Interviewer: A phenylalanine lies beside a pair of alanines on one helix of our target, a DUF4154 domain-containing protein from Oceanicoccus sagamiensis. Facing it is a 65-residue minibinder.

The target: MALLLALVTITASTSSLAEQHTNIAELRAAYYFNALKFTRWPVEQLDSQSPLNIVLVGSDSVSDILAQKLPDYLIHGHKLSVSSLTAEQANGQSNKDLLDKAHAIYFAENTEDKYPYILGNLKRPVLTGSSIESFANHGGMVEIAYRKQSQKLVFHINTDNLKQSNISISSKLMKISNIVTDHQ

The starting binder: DDKFFTEEEKAAFLPNPNGKIQLQFLLLIRTVFPEEVVEIYKKAGPEERKKLERIFLDYIFKHPQ

Backbone model:
């Protein structure tokens, strides 16, 4: 930690050149990545030697970042197994085993009309996340939607859905998230 | 919304063009970094914040914490 603090201080003083901007998609991907790091699954679903299985359904700017960044990373000492499926593939019989082994599923924005069906067919608890607005109100757990016109980025967590799945997320992430309970 | 931020923080960030997004970034880095690192971000000017954001994002995606 002390080395990181020194590096941050030095770099901030010497940074120079091209204009740098906050990447809203990267911020949202980092939040989702932290959600993975702060999540605890029941021990019978994730033993010490198994990979953490992550499925990305559809494609958007967040899923592209996750697909590029996640494969080289460890979470709680687990290697990550990252798979990308279309919504049709995720709903098909040939990928049933992959979804049955998933620990986390991210639904991209282009799955808005299909993700409720996929959620309803999940056989066991899995951490679900999406950039789709109102995802946390419609059966989802973690929502990282961005409203471009208002420049509004809001992180929602549905705690009732987490509780029903015996999945927990650290209070560190809960403290920075809007909590959703009971949905219409 | 503003339940996550002090009036001092809102005053320091919201006048800037990317202030709303930078406030959300502030929340994120609090989950990863100690307060002394977070204070560097809070006290930085708007252009220095952009540079720090790149450093922090690279750290988040490269470290297992």
């Amino acid at each position: 930690m002390a080395l990181l603090l020194a590096l941050v201080t030095i770099t901030a003083s010497t940074s120079s050149l091209a204009e740098q901007h906050t990447n809203i998609a990267e911020l949202r991907a980092a939040y989702y990545f932290n959600a993975l790091k702060f999540t605890r699954w029941p021990v019978e679903q994730l033993d010490s030697q198994s990979p953490l299985n992550i499925v990305l359904v559809g494609s958007d700017s967040v899923s592209d970042i996750l697909a590029q960044k996640l494969p080289d990373y460890l979470i709680h000492g687990h290697k990550l197994s990252v798979s990308s499926l279309t919504a049709e593939q995720a709903n098909g019989q040939s990928n049933k085993d992959l979804l049955d082994k998933a620990h986390a599923i991210y639904f991209a924005e282009n799955t808005e009309d299909k993700y409720p069906y996929i959620l309803g067919n999940l056989k066991r608890p899995v951490l679900t996340g999406s950039s789709i607005e109102s995802f946390a109100n419609h059966g989802g757990m973690v929502e990282i939607a961005y409203r471009k016109q208002s420049q509004k980025l809001v992180f929602h967590i549905n705690t009732d859905n987490l509780k029903q799945s015996n999945i927990s997320i650290s209070s560190k992430l809960m403290k920075i998230s809007n909590i959703v309970t009971d949905h219409q | 919304d503003d339940k996550f931020f002090t009036e001092e923080e809102k005053a320091a960030f919201l006048p800037n063009p990317n202030g709303k997004i930078q406030l959300q970034f502030l929340l994120l880095i609090r989950t990863v970094f100690p307060e002394e690192v977070v204070e560097i971000y809070k006290k930085a000017g708007p252009e220095e914040r952009k540079k720090l954001e790149r450093i922090f994002l690279d750290y988040i995606f490269k470290h297992p914490q």

What kind of evidence do we have?

Designer: Every structure and binding effect here is computed, and none is measured. Each design is compared with the baseline, the best binder so far.

Interviewer: How does F4N stack up against the baseline on binding?

Designer: Behind it, by prediction. From a loop, binder Phe4 rests against target Lys175, Ile176, Ser177 and Asn178. Asparagine only grazes Lys175, probably because it is too small and polar to cover that patch.

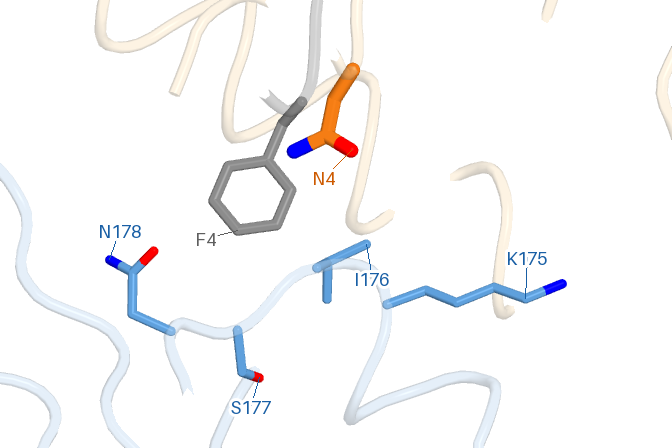
F4N near target Lys175, Ile176, Ser177 and Asn178, with the old side chain gray, the new one orange and target residues blue. Throughout, dashed lines are the polar contacts of just the one model drawn; only those that persist from model to model count as bonds in the text.

Interviewer: Is K51R a gain or a loss?

Designer: A predicted wash. Binder Lys51, on helix 4, just brushes target Ser15 and Ser16. Arginine keeps the charge but finds no lasting partner, so lysine stays.

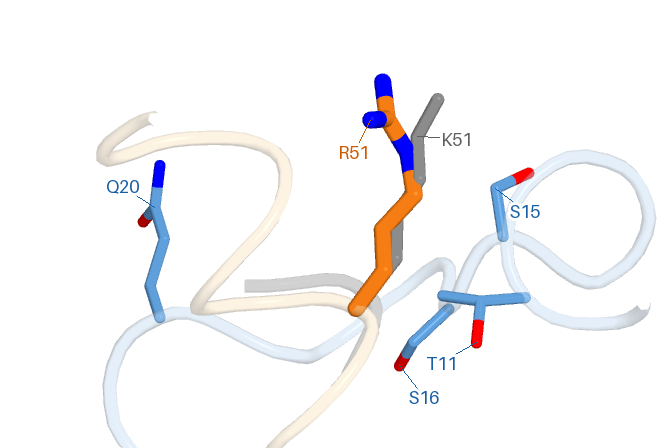
K51R with target Thr11, Ser15, Ser16 and Gln20.

Interviewer: What happens to affinity with E48M?

Designer: Predicted affinity holds steady. Neither glutamate nor methionine at this helix 4 position stays in touch with the target, which may be why removing the charge matters so little.

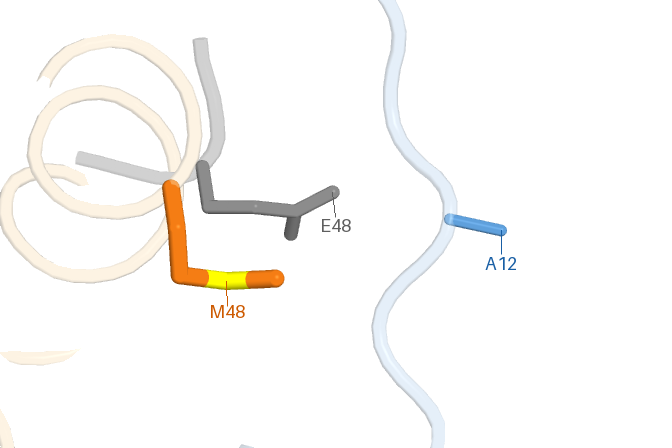
E48M with target Ala12.

Interviewer: Where does K20R stand against the baseline?

Designer: Ahead in predicted binding, and it is carried forward. On binder helix 2, Lys20 skims target Ser150 and Gln151, and the longer arginine also just reaches Lys152. Elsewhere, a backbone hydrogen bond appears between binder Gln24 and target Tyr31, and binder Leu57 settles against target Thr22. Arginine's own contacts are too light to explain the gain, so the benefit may be indirect.

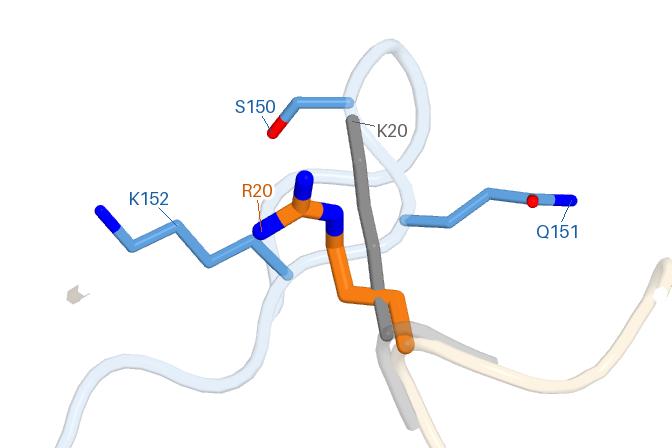
K20R with target Ser150, Gln151 and Lys152.

Interviewer: Would you call F61K a gain or a loss?

Designer: A large predicted loss. Binder Phe61, on helix 4, nestles against target Ala29, Ala30, Phe33, Lys69 and Tyr73, with a backbone hydrogen bond to that tyrosine. With lysine, the binder has no reliable modelled placement. A charged, flexible chain is presumably a poor substitute for a ring on this largely nonpolar surface.

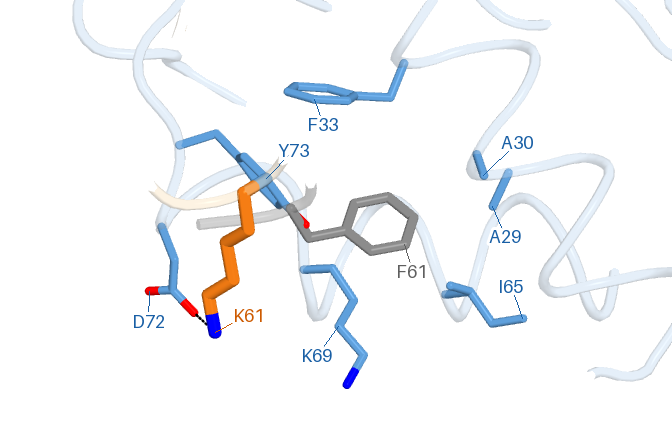
F61K with target Ala29, Ala30, Phe33, Lys69 and Tyr73.

Interviewer: And what does F61I do to affinity?

Designer: Predicted affinity falls sharply. Isoleucine retains the contact with target Lys69 and the backbone bond to Tyr73, but loses the packing on Ala29, Ala30, Phe33 and Tyr73. Binder Gln24 also gives up its backbone bond with target Tyr31. Being hydrophobic seems insufficient here: the site appears to need the reach and flat face of Phe61, which stays.

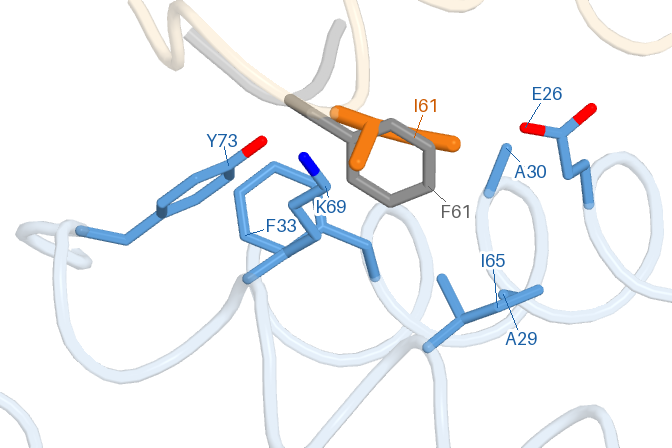
F61I with target Ala29, Ala30, Phe33, Lys69 and Tyr73.

Interviewer: How does K50Y compare?

Designer: It is predicted to bind better, and it joins K20R in the baseline. Binder Lys50, on helix 4, leans on target His21, whereas tyrosine lies along the loop of Glu19, Gln20, His21 and Thr22. An uncharged side chain with more nonpolar surface plausibly suits that loop. Binder Ile21 now meets target Thr22 as binder Leu57 leaves it, and binder Leu28 gains contact with target Leu27. The improvement comes despite binder Asp58 nearing the similarly charged target Glu26.

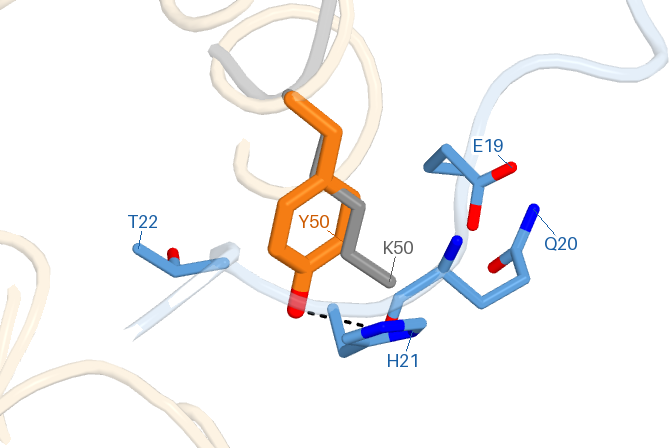
K50Y with target Glu19, Gln20, His21 and Thr22.

Interviewer: Does V37L help or hurt?

Designer: Seemingly neither, in the predictions. On binder helix 3, Val37 hardly reaches target Leu5, while leucine presses against Leu4, Leu5 and Val8. Binder Ile55 also picks up target Leu7. However, binder Phe61 and Lys62 lose their backbone bonds with target Tyr73, perhaps cancelling the added packing. Valine stays.

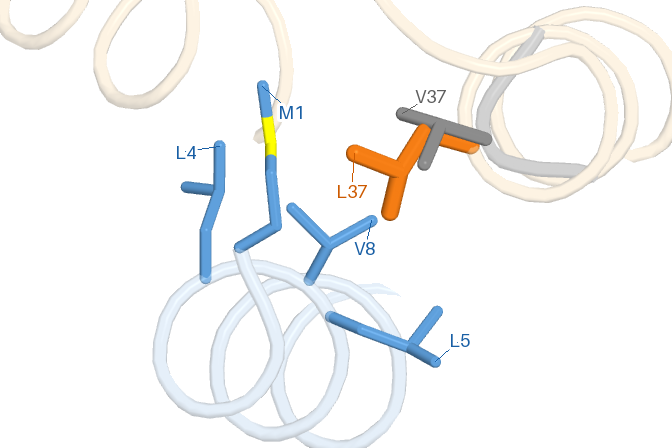
V37L with target Leu4, Leu5 and Val8.

Interviewer: What happens to affinity when K51R is made on the current baseline?

Designer: It is expected to stay about the same. Binder Lys51 now grazes target Thr11, Ala12 and Ser16, and arginine makes firmer contact with Ser16 and Ala18. Meanwhile, binder Lys62 loses its backbone bond with target Tyr73. In neither background does arginine earn a place.

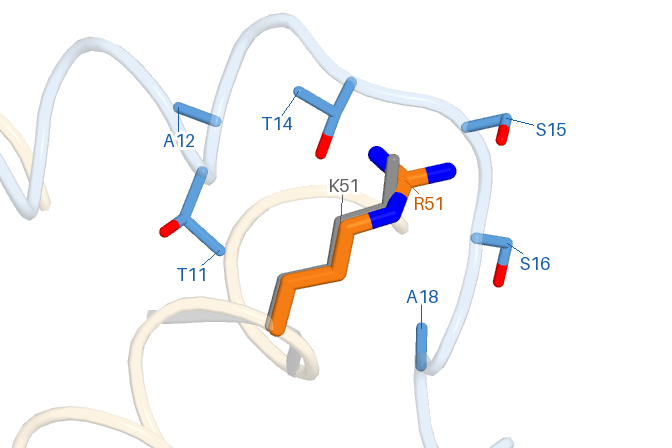
K51R with target Thr11, Ala12, Ser16 and Ala18.

Interviewer: How does L52M stack up?

Designer: Roughly level in predicted binding, so it is not kept. Binder Leu52, on helix 4, sits against target Ala12, and the flexible methionine extends to Val8 too. Binder Lys51 gains a hydrogen bond to the backbone of target Thr14, and binder Arg54 a salt bridge with target Glu19, but the bridge from binder Asp1 to target Lys152 disappears. Either nonpolar side chain seems adequate.

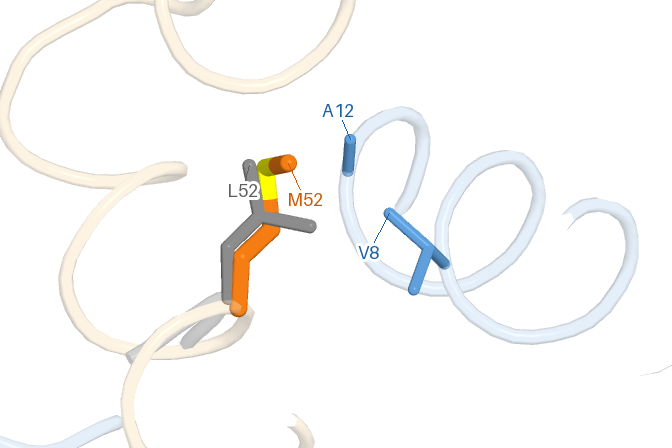
L52M with target Val8 and Ala12.

Interviewer: Is Y50L a gain or a loss, in your view?

Designer: The predictions make it a wash. Leucine keeps the tyrosine's contacts with target Gln20 and His21 but lets go of Glu19 and Thr22, while binder Asn18 forms a hydrogen bond to target Thr22. This suggests that tyrosine's edge over lysine owes more to uncharged, hydrophobic bulk than to the ring itself. The baseline keeps Tyr50.

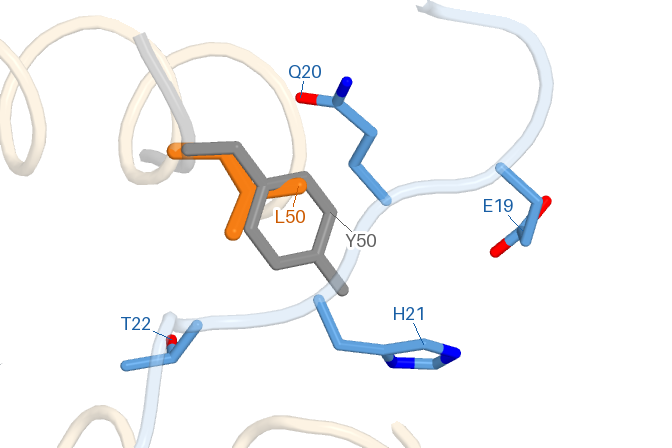
Y50L with target Glu19, Gln20, His21 and Thr22.

Interviewer: What becomes of affinity with E53A?

Designer: Computed affinity drops steeply. From helix 4, binder Glu53 both hydrogen-bonds to target Thr22 and packs against it. Alanine has no polar side-chain group and scarcely reaches the threonine. The backbone bond between binder Gln24 and target Tyr31 also goes, and binder Glu47 ends up near target Glu19, a like charge. Glu53 likely helps hold this loop in register, and it stays.

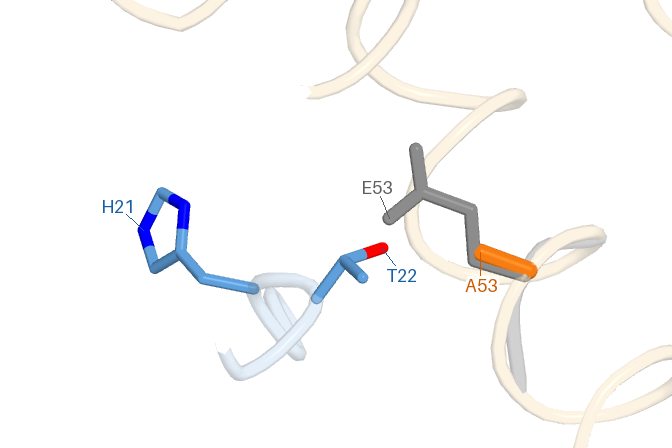
E53A with target His21 and Thr22.

Interviewer: Where does L28Q land relative to the baseline?

Designer: Behind it in predicted binding. Binder Leu28, on helix 2, fits against target Leu27, Ala30, Tyr31 and Asn34. Glutamine hydrogen-bonds to the backbone of target Leu27 and Tyr31, but packs only on Tyr31. Hydrogen bonds are lost from binder Lys3, Gln24 and Thr31 to target Asn178, Tyr31 and Asn34, respectively. The new polar bonds apparently cannot repay the loss of a snug hydrophobic fit.

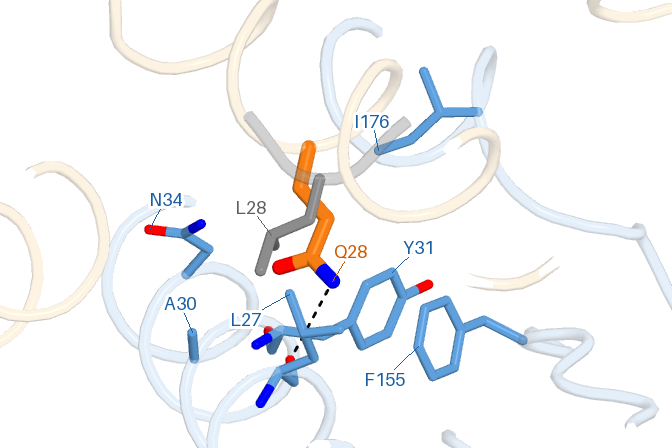
L28Q with target Leu27, Ala30, Tyr31 and Asn34.

Interviewer: Would you count R30K as a gain or a loss?

Designer: Neither, as modelled. Binder Arg30, on helix 2, only brushes target Lys172, and lysine makes no persistent contact. Binder Asp58 is no longer close to target Glu26, but that brings no evident benefit. Arginine stays.

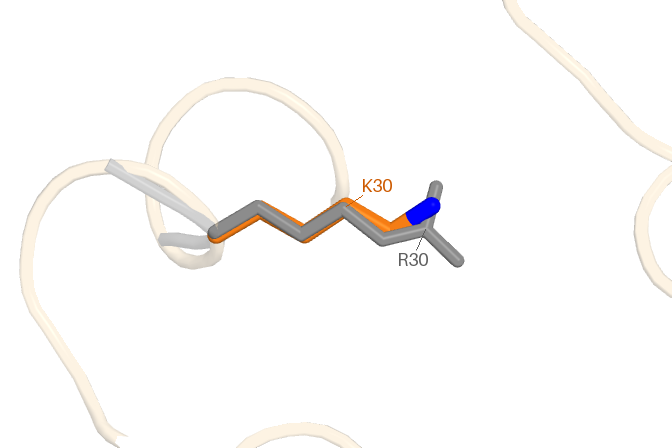
R30K, with no target residue near enough to be drawn.

Interviewer: What happens to affinity with H63N?

Designer: Predicted affinity barely moves. In the binder's tail loop, His63 lightly touches target Tyr73, and asparagine skims both Lys37 and Tyr73. Binder Phe56 gains packing on target Val8, while binder Ile60 loses a backbone bond with target Lys37. The position seems peripheral, and histidine stays.

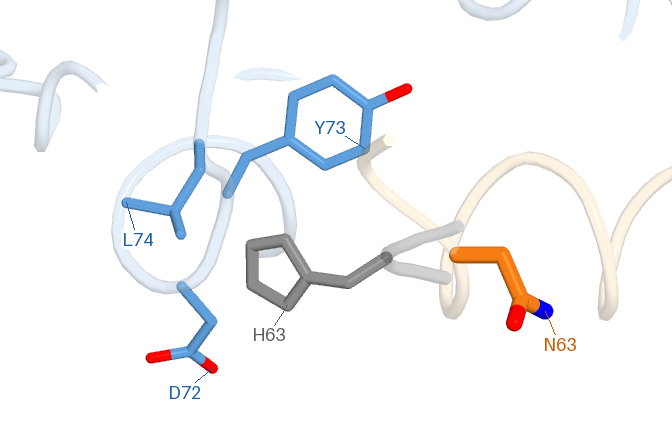
H63N with target Asp72, Tyr73 and Leu74.

Interviewer: Which design is best overall?

Designer: The one carrying K20R and K50Y. It is predicted to bind better than the starting binder, and its modelled interface is a confident one.

Its sequence: DDKFFTEEEKAAFLPNPNGRIQLQFLLLIRTVFPEEVVEIYKKAGPEERYKLERIFLDYIFKHPQ

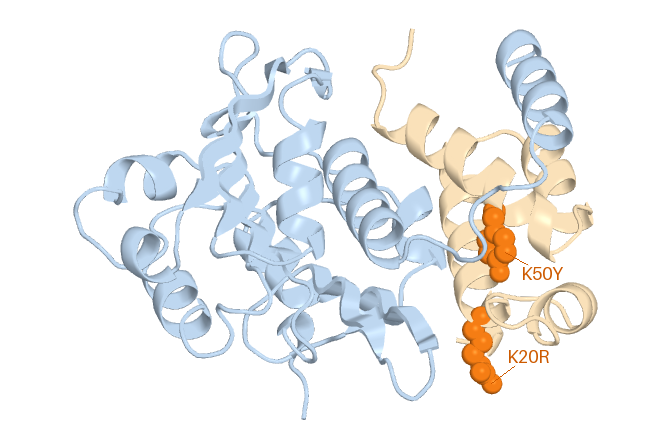
The whole final complex, with the target pale blue, the binder pale orange and the side chains that differ from the start as orange spheres.

Interviewer: So what does this target want from a binder?

Designer: The predictions favor a phenylalanine at binder position 61, against target Ala29, Ala30 and Phe33, and a glutamate at binder position 53 to hydrogen-bond with target Thr22. Replacing either is the costliest kind of mutation seen. They also favor hydrophobic packing from binder Leu28 against target Leu27 and Tyr31, and from binder Phe4 around target Ile176. Binder position 50 does best with an uncharged, bulky side chain, tyrosine or leucine, by target Gln20 and His21. At binder position 20, arginine is preferred to lysine, for less certain reasons.

The mutations at binder positions 30, 37, 48, 51, 52 and 63 change little, even when they add contacts. What the predictions warn against is putting polar or charged groups in place of the hydrophobic anchors, trading the ring of binder Phe61 for a shorter branched chain, or cutting binder Glu53 back so that it can no longer bond to the target's loop.